# Antibody Fv designs against a barstar (barnase inhibitor) domain-containing protein from Intrasporangiaceae

Target sequence: MRVLNDRVDLDGLIADAVEEGRQVQVIPGRATKQATLEAFSQELNFPEWFGMNLDALADCLDTLARESEGEWEIVWDGIAELRRDDPRAAAGIESILRELNDEHPKVHVTLINR

Starting Fv, numbered sequentially along each chain: VH: QVQLQQSGAELVKPGASVKLSCKASGYSFGADINYWVKQRPGQGLEWIGEIGQRKGDTNFNEKFKSKATLTVDKSSSTAYMQLSSLTSEDSAVYYCTRDHEGPYWGQGTLVTVSA VL: DIQMTQSPASLSVSVGETVTITCRASENIDFSIAWYQQKQGKSPQLLVYAANFLQDGVPSRFSGSGSGTQYSLKINSLQSEDFGSYYCQHDYGDSLTFGGGTKLEIK

A model of the two together, with the target as the first chain:
């Protein structure tokens, strides 16, 4: 898992990932745990009965990784606001994303600290 | 894994210029920025400036803006730094880096300015 | 430019002790801080980035913390291979600045 700063050229990052044969999904930054979980659910098309908690996030991401064809780049763009306003939620989501990245060779996670 | 290979040590006269190189090998995806860092003997680290690999855009520490010129050659994956109007203050080890998943550092290039 | 004030400048400690090194930024850097170790005659080695993310291969006895303008590197149960110089570095906005360094010596 990589964590990039606010200098990153997001369009360049996406172009590089696509050139590698990866599908790219960008999750926008949010200020609260619930808004962040909703952003993940919307961008990754989680089921409407998604439980809106960290265990449910981990389960849905694991299912996505196991059932997906090809390679993926998941970009969480704008993590700084949650890190300021809900550091426990930010740390929990970061840990889940690290496990996703480390346990699934076809899934690549990038965080952007901005 | 990206490896950064820097050019060899330089012994140069005051007033001259020198051009240092930093070649990336291995595949580096999303590594868009090359940084250069100065370290004089027994001293700390100083950021000189950076160059974006895609657009060639630069950003400098104001202290080095008239001293250093940064370029990249995308076809050879090589970054360059030219130091001009050398003085004894420019005698240092110069590192190149690429800031990505765990920034990669070159081995350093020793520049000695000798009268 | 954002200035980084690193403290202490030097530290003499025994193996097994816990060490904390601090950096204060002159303005908010929003977790945009890295910590490096440098052994004499070698390139700096990344330990921690984005305030608290541990670089792959770095022992878990190293940890980073902080927010806003105040950040720390902690080394639990110091080992003999941990001596050397330590630098914080911000990369917030369009500038990049190193702290003055901390020389860690084994007592």
């Amino acid at each position: 898992m990589r964590v990039l700063n606010d200098r990153v050229d997001l369009d360049g990052l996406i172009a590089d990932a696509v050139e590698e044969g990866r599908q790219v999904q960008v999750i926008p930054g949010r200020a609260t745990k619930q808004a962040t979980l909703e952003a993940f659910s919307q961008e990754l098309n989680f089921p409407e009965w998604f439980g809106m908690n960290l265990d449910a996030l981990a389960d849905c991401l694991d299912t996505l990784a196991r059932e997906s064809e090809g390679e993926w780049e998941i970009v969480w763009d704008g993590i700084a606001e949650l890190r300021r306003d809900d550091p426990r939620a930010a740390a929990g989501i970061e840990s889940i994303l690290r496990e996703l990245n480390d346990e699934h060779p076809k899934v690549h996670v990038t965080l952007i600290n901005r | 894994q990206v490896q950064l290979q820097q050019s060899g040590a330089e012994l140069v006269k005051p007033g001259a210029s020198v051009k240092l190189s930093c070649k990336a090998s291995g595949y580096s995806f999303g590594a868009d920025i090359n940084y250069w860092v100065k370290q004089r003997p027994g001293q700390g680290l100083e950021w000189i400036g950076e160059i974006g690999q895609r657009k060639g855009d630069t950003n400098f520490n104001e202290k080095f803006k008239s001293k250093a010129t940064l370029t990249v050659d995308k076809s050879s994956s090589t970054a360059y730094m030219q130091l001009s109007s050398l003085t004894s203050e420019d005698s240092a080890v110069y590192y190149c880096t690429r800031d990505h998943e765990g920034p990669y550092w070159g081995q350093g290039t020793l520049v000695t300015v000798s009268a | 430019d954002i200035q980084m004030t690193q403290s202490p400048a030097s530290l003499s400690v025994s193996v097994g002790e816990t060490v904390t090194i601090t950096c204060r930024a002159s303005e908010n850097i929003d977790f945009s801080i890295a910590w490096y170790q440098q052994k004499q005659g070698k390139s700096p080695q990344l330990l921690v980035y984005a305030a608290n993310f541990l670089q792959d291969g770095v022992p878990s006895r190293f940890s980073g913390s902080g927010s806003g303008t105040q950040y720390s590197l902690k080394i639990n149960s110091l080992q003999s291979e941990d001596f050397g110089s330590y630098y914080c570095q911000h990369d917030y906005g369009d500038s990049l600045t190193f702290g003055g360094g901390t020389k860690l010596e084994i007592k």

Every structure and binding outcome here was predicted by computation, and none was measured.

## Heavy-chain Phe29→Tyr; light-chain Phe53→Tyr, Gly93→Lys, Leu96→Ile

Against the target, this design was predicted to perform on par with the starting Fv, which was retained. Heavy-chain Tyr29 settled against target Asp16, and light-chain Ile96 against target Arg7. However, light-chain Tyr53 lost contact with target Met1, and light-chain Lys93 lacked glycine's backbone hydrogen bond to Arg7. The gains and losses may have cancelled.

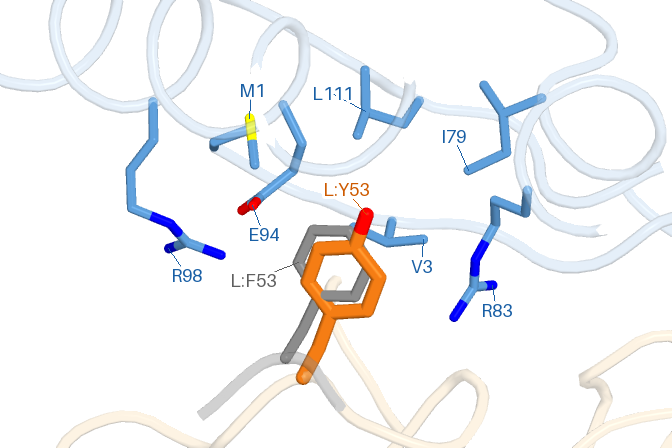
Light-chain Phe53→Tyr, with the old side chain gray, the new one orange and target residues, including Met1, Val3 and Glu94, blue. Dashes in these pictures mark polar contacts in a single prediction; only those that persist from model to model count as bonds in the text.

## Heavy-chain Asp99→Glu; light-chain Tyr92→Ser

These swaps gave a better predicted binder, which became the best design so far. Heavy-chain Asp99, in CDR-H3, had only grazed target Asn5. Glutamate, one methylene longer, hydrogen-bonded to Asn5 and lay against target Arg7, forming a salt bridge. Light-chain position 92 made little contact before or after. The extra reach is a plausible cause, although neither swap was tried alone.

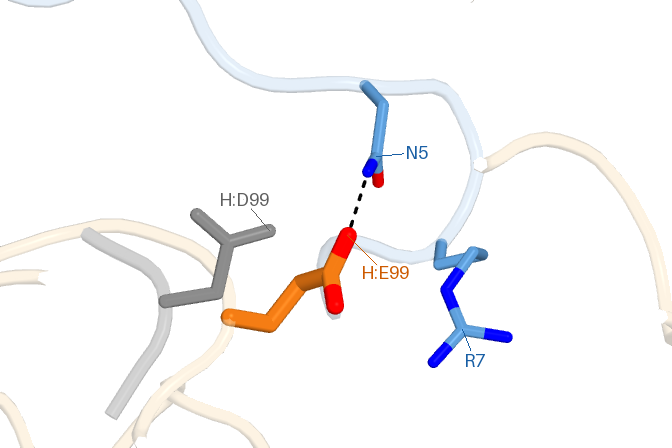
Heavy-chain Asp99→Glu with target Asn5 and Arg7.

## Heavy-chain Gly30→Ile, Arg54→Lys, Glu101→Lys; light-chain Gly93→Leu

With these swaps, binding was expected to be poorer than for the best design so far. Heavy-chain Arg54 had touched target Gly12 and formed a salt bridge with Asp16, whereas lysine held no lasting contact. Charge reversal at heavy-chain 101 traded a salt bridge to target Arg2 for one to Glu20, and neighbouring His100 lost target Leu4, Asn5 and Val8. New packing by heavy-chain Ile30 and light-chain Leu93 apparently did not compensate.

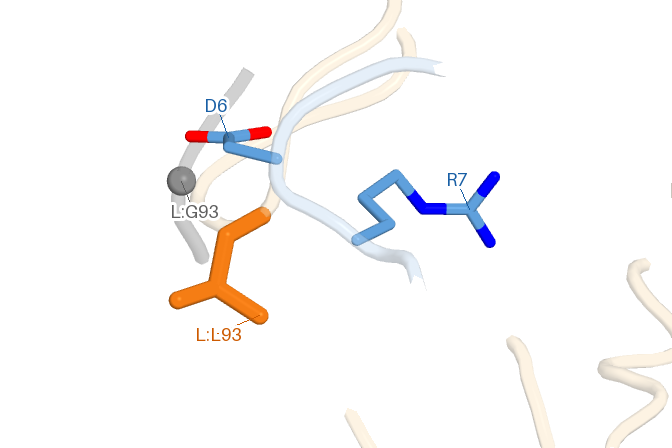
Light-chain Gly93→Leu with target Asp6 and Arg7.

## Light-chain Phe31→Tyr, Ser92→Asp

This design was predicted to perform far worse than the best design so far. Light-chain Tyr31 stayed against target Arg83 and Arg84 and added a hydrogen bond to the Arg83 backbone, while light-chain Asp92 brought a negative charge near target Asp6. Losses elsewhere may have mattered, including the hydrogen bond from light-chain Ser32 to target Asn113 and the salt bridge from heavy-chain Glu99 to target Arg7.

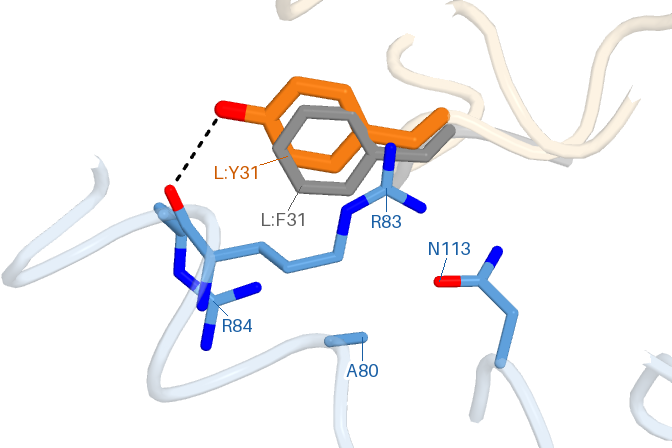
Light-chain Phe31→Tyr with target Ala80, Arg83, Arg84 and Asn113.

## Heavy-chain Phe29→Lys; light-chain Leu96→Tyr

This pair brought little change in predicted binding and was not kept. Heavy-chain Lys29 gave up phenylalanine's packing against target Leu13 and Asp16 and sat near the like charges of target Arg2 and Arg22. Light-chain Tyr96 rested on target Arg7 as leucine had, but heavy-chain Glu99 lost its salt bridge. The contacts did not explain why these losses were tolerated.

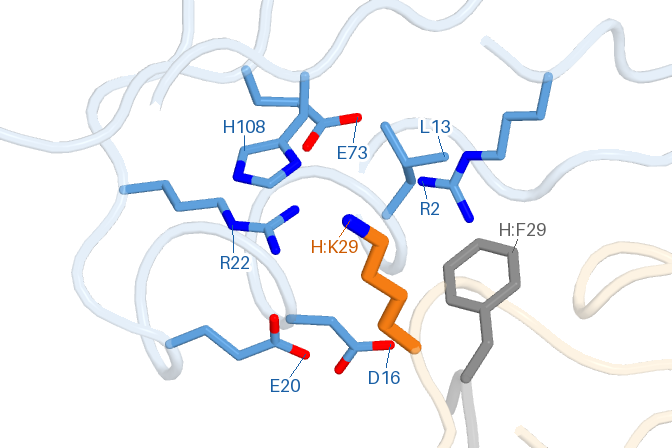
Heavy-chain Phe29→Lys with target Arg2, Leu13, Asp16 and Arg22.

## Heavy-chain Phe29→His

With this swap alone, binding was expected to be better, and it joined the best design so far. Histidine only brushed target Asp16 and Glu20, where phenylalanine had lain against Leu13 and Asp16, and heavy-chain His100 lost its hydrogen bond to target Asn5. A smaller, polar ring may suit this acidic helix face, but the contacts themselves did not account for the gain.

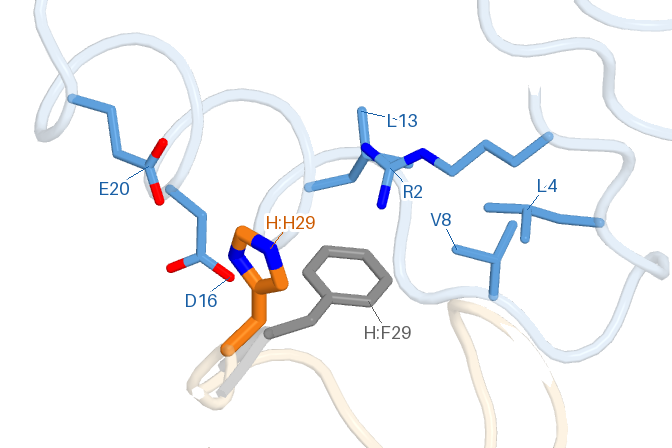
Heavy-chain Phe29→His with target Leu13, Asp16 and Glu20.

## Light-chain Asn52→Asp

The Asn52→Asp design was predicted to perform on par with the best design so far and was set aside. This CDR-L2 residue's hydrogen bond to target Arg83 became a salt bridge, but the new carboxylate also lay near target Glu94. Repulsion may have offset the attraction.

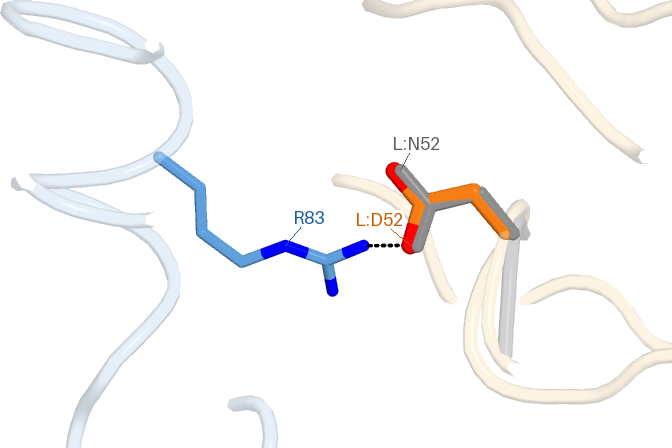
Light-chain Asn52→Asp with target Arg83.

## Light-chain Ser92→Trp

Ser92→Trp gave a worse predicted binder. Serine had scarcely reached target Asp6 and Arg7, while the indole lay against Asp6 and Arg114. Next door, light-chain Asp91 switched from a backbone to a side-chain hydrogen bond with target Asn5, and heavy-chain His100 lost target Val8. The bulky ring may have made its contacts at the expense of the surrounding fit.

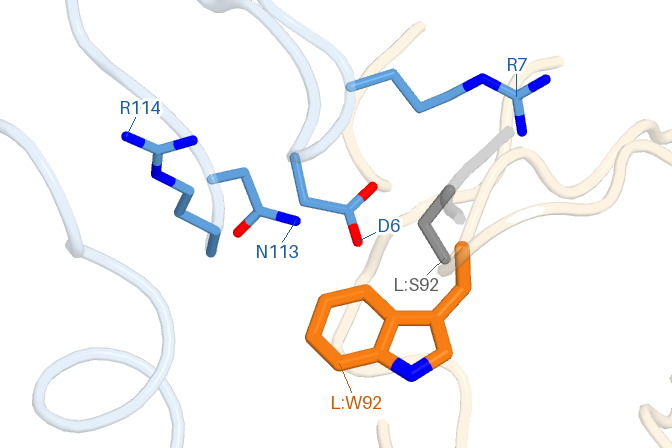
Light-chain Ser92→Trp with target Asp6, Arg7, Asn113 and Arg114.

## Heavy-chain His29→Arg; light-chain Leu96→Ala

With both swaps made, binding was expected to be poorer. Heavy-chain Arg29 gained a salt bridge to target Glu20 but approached the positive target residues Arg2 and Arg22, and heavy-chain Tyr27 lost its packing against Glu20. Light-chain Ala96 kept little of leucine's contact with target Arg7. Either swap could have been responsible.

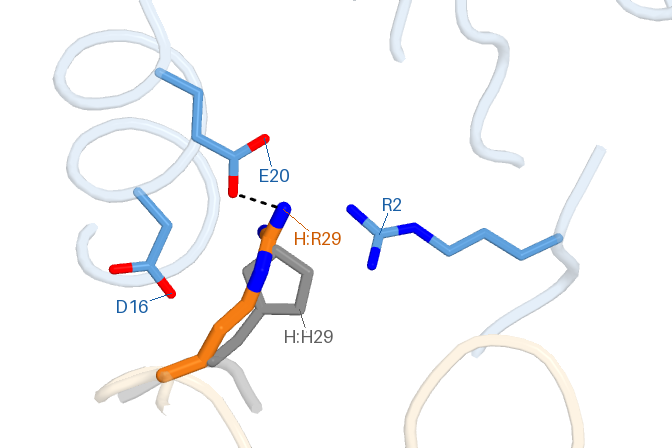
Heavy-chain His29→Arg with target Arg2, Asp16 and Glu20.

## Light-chain Phe53→Trp, Asp91→Glu

Against the target, this design was modelled as far worse than the best design so far. Light-chain Trp53 kept target Val3 and Glu94 and reached Met1 and Arg98, but left Leu111. Light-chain Glu91 preserved the backbone hydrogen bond to target Asn5. The larger side chains may have fitted less well, though the contacts did not explain so large a drop.

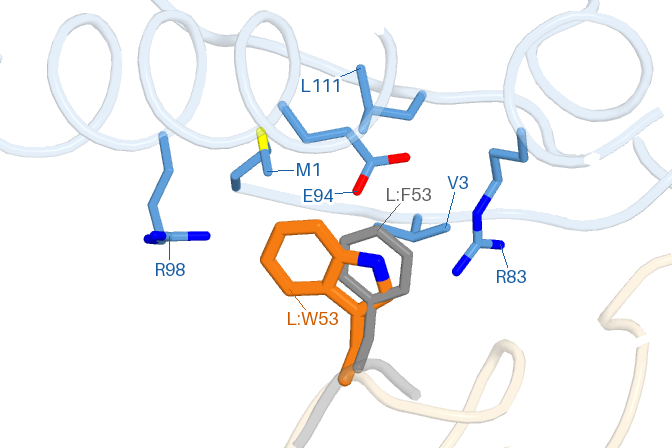
Light-chain Phe53→Trp with target Met1, Val3, Glu94, Arg98 and Leu111.

## Light-chain Asp30→Trp

Asp30→Trp left predicted binding about the same and was not carried forward. Tryptophan replaced the salt bridge to target Arg84 with packing against Ala80 and Arg84, and the backbone hydrogen bond to target Asn113 survived. Arginine can partner either a carboxylate or an aromatic face, which may explain the even trade.

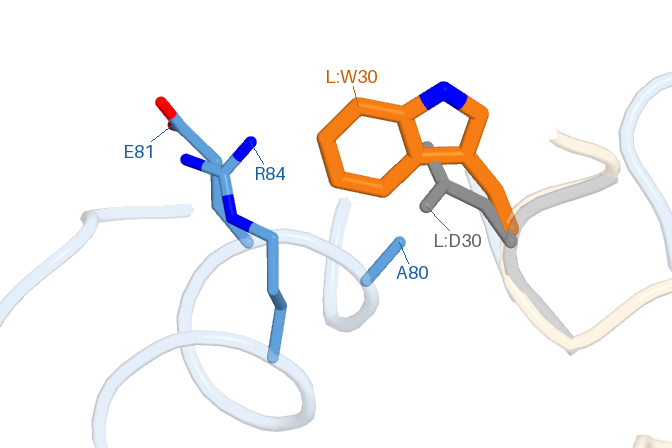
Light-chain Asp30→Trp with target Ala80, Glu81 and Arg84.

## Light-chain Phe31→Leu, Asp91→Glu

With this pair, binding was expected to be poorer. Light-chain Leu31 retained target Arg83 but lost the ring's contact with Arg84. Light-chain Glu91 again kept its backbone bond to target Asn5, while light-chain Gly93 lost its bond to target Arg7 and heavy-chain Glu101 its salt bridge to target Arg2. Both designs containing Glu91 fell back, which made it a suspect without isolating it.

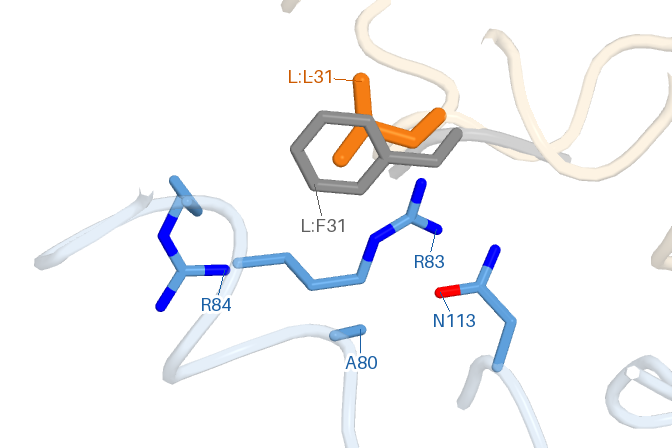
Light-chain Phe31→Leu with target Ala80, Arg83, Arg84 and Asn113.

## Heavy-chain Tyr27→Val, Ala31→Ile; light-chain Ala50→Leu, Asp91→Pro

This design was predicted to perform far worse than the best design so far. Heavy-chain Val27 lost tyrosine's hydrogen bond and packing with target Glu20. Light-chain Pro91 lost the backbone hydrogen bond to target Asn5, perhaps because proline constrains the backbone and has no amide hydrogen. Heavy-chain Ile31 and light-chain Leu50 both touched more of the target than the alanines had, apparently without making up the difference.

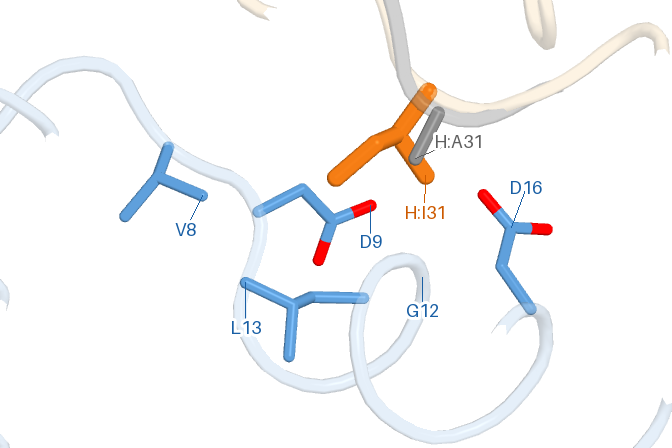
Heavy-chain Ala31→Ile with target Asp9, Gly12, Leu13 and Asp16.

## Heavy-chain Glu101→Asp, Pro103→His; light-chain Gly93→Lys, Asp94→Thr

Together these gave a better predicted binder, and all four entered the best design so far. Light-chain Lys93 lay against target Asp6 and kept its backbone bond there, though not the one to Arg7. Heavy-chain Asp101 lost the salt bridge to target Arg2. Heavy-chain 103 and light-chain 94 had no persistent contact before or after. A less negative CDR-L3 may suit target Asp6, but Lys93 had also appeared in a design with no gain, so the cause remained uncertain.

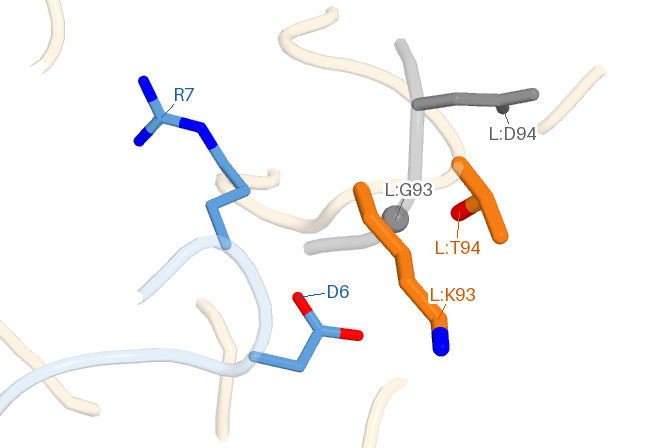
Light-chain Gly93→Lys and Asp94→Thr with target Asp6 and Arg7.

## Heavy-chain Lys55→Arg, Glu99→Tyr; light-chain Phe31→Trp, Phe53→Glu

With these swaps, binding was expected to be much poorer. Heavy-chain Tyr99 hydrogen-bonded to target Asn5 but forfeited the salt bridge to Arg7. Light-chain Glu53 paired with target Arg98, yet left Leu111 and sat near the like charge of Glu94. Light-chain Ala50 and Asn52 also lost their hydrogen bonds to target Arg83. The other swaps seemed less likely causes, since light-chain Trp31 kept phenylalanine's partners and heavy-chain 55 was peripheral.

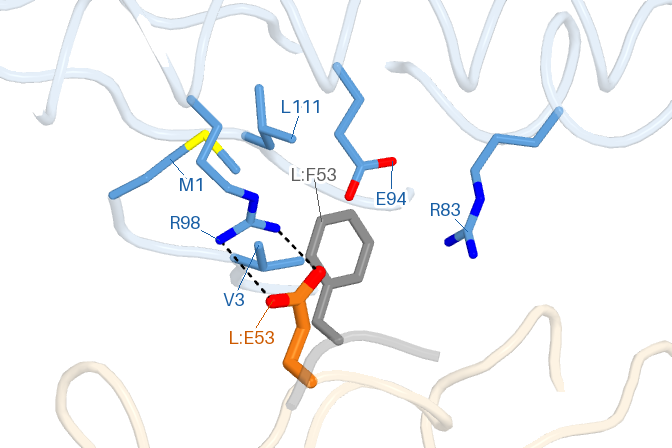
Light-chain Phe53→Glu with target Val3, Glu94, Arg98 and Leu111.

## Light-chain Ala50→Asp

The Ala50→Asp design was predicted to perform far worse than the best design so far. Aspartate kept alanine's contacts with target Val3 and Arg83 and also reached Asn113, which lost its hydrogen bond from light-chain Ser32. Placing a charge against hydrophobic Val3 and disturbing that bond probably outweighed a new salt bridge between light-chain Asp91 and target Arg7.

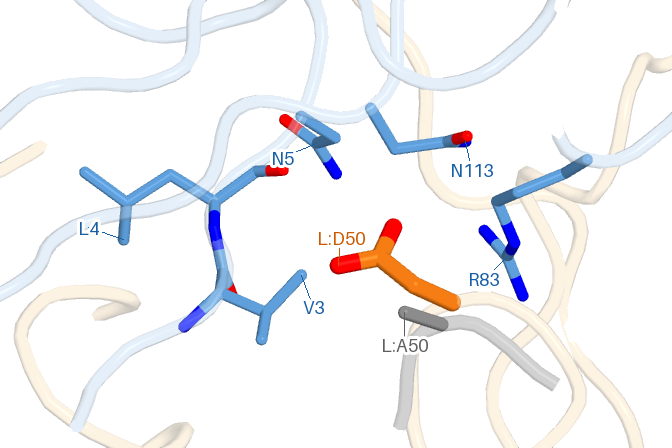
Light-chain Ala50→Asp with target Val3, Arg83 and Asn113.

## Light-chain Asp30→Tyr, Ser32→Tyr, Phe53→His, Asp91→Thr

This set gave a far worse predicted binder. Light-chain Tyr30 lost both the salt bridge to target Arg84 and the backbone bond to Asn113. Light-chain Tyr32 spread across target Asn5, Asp6, Asn113 and Arg114, bonding to the Asn113 backbone instead of its side chain. Light-chain His53 hydrogen-bonded to target Glu94 but left Leu111, while light-chain Thr91 kept the bond to Asn5. Crowding and lost hydrophobic contact may both have contributed.

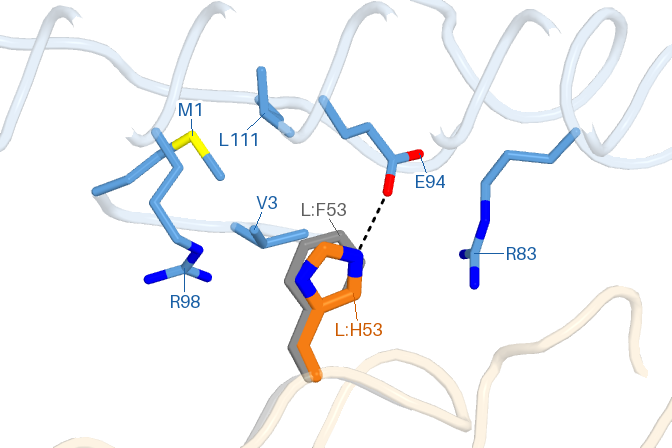
Light-chain Phe53→His with target Val3, Glu94 and Leu111.

## Heavy-chain Glu50→Gln; light-chain Tyr49→His, Ala50→Ser, Ser92→Gly

With these swaps, binding was expected to be poorer, and they were not kept. Heavy-chain Gln50 reduced a salt bridge with target Arg7 to a hydrogen bond, and light-chain Gly92 lost the bond that serine had by then formed with target Asp6. Light-chain His49 stayed on target Val3, whereas light-chain Ser50 left it and added a hydrogen bond to target Arg83. No single loss could be blamed.

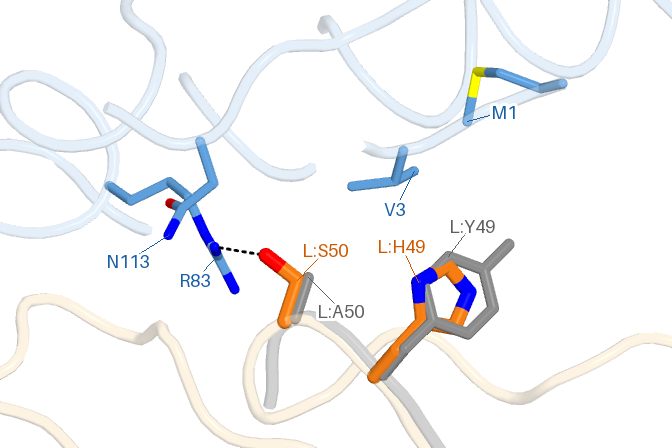
Light-chain Ala50→Ser and Tyr49→His with target Met1, Val3, Arg83 and Asn113.

## The overall best design

The best design carried heavy-chain Phe29→His, Asp99→Glu, Glu101→Asp and Pro103→His, with light-chain Tyr92→Ser, Gly93→Lys and Asp94→Thr. It was predicted to bind far better than the starting Fv, and its interface was modelled with confidence.

Final sequence: VH: QVQLQQSGAELVKPGASVKLSCKASGYSHGADINYWVKQRPGQGLEWIGEIGQRKGDTNFNEKFKSKATLTVDKSSSTAYMQLSSLTSEDSAVYYCTREHDGHYWGQGTLVTVSA VL: DIQMTQSPASLSVSVGETVTITCRASENIDFSIAWYQQKQGKSPQLLVYAANFLQDGVPSRFSGSGSGTQYSLKINSLQSEDFGSYYCQHDSKTSLTFGGGTKLEIK

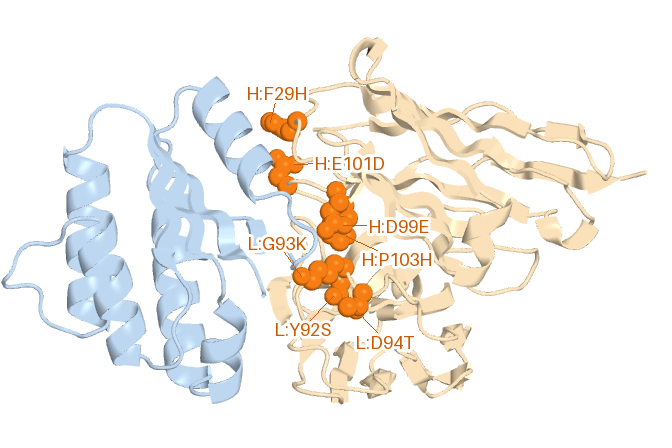
The whole final complex, with the target pale blue, the binder pale orange and side chains that differ from the start as orange spheres.

## What this target wants from a binder

Around target Arg7, the predictions favored glutamates at heavy-chain 50 and 99, with aliphatic packing from heavy-chain Ile33 and light-chain Leu96. Target Asn5 and Asp6 were held by backbone hydrogen bonds from light-chain Asp91 and Lys93, and by the small, polar Ser92 between them. On the target's acidic face, heavy-chain His29 ended up against Asp16 and hydrogen-bonded to Glu20, the small heavy-chain residues 30 and 31 offered their backbones to Asp16, and heavy-chain Arg54 paired with target Asp9.

Elsewhere, the predictions favored light-chain Phe31 on target Arg83 and Arg84, light-chain Phe53 on target Val3, Glu94 and Leu111, a small uncharged light-chain Ala50 beside Val3, and light-chain Ser32 bonded to target Asn113. Light-chain 30 accepted aspartate or tryptophan, and light-chain 52 asparagine or aspartate.

The clearest things to avoid, each tried alone, were aspartate at light-chain 50 and tryptophan at light-chain 92. Every design that replaced light-chain Asp91, or lost the contact between light-chain 53 and target Leu111, was also predicted to be worse, though each carried several swaps. Overall, the predictions favored preserving the existing fit over adding bulk or salt bridges at its expense.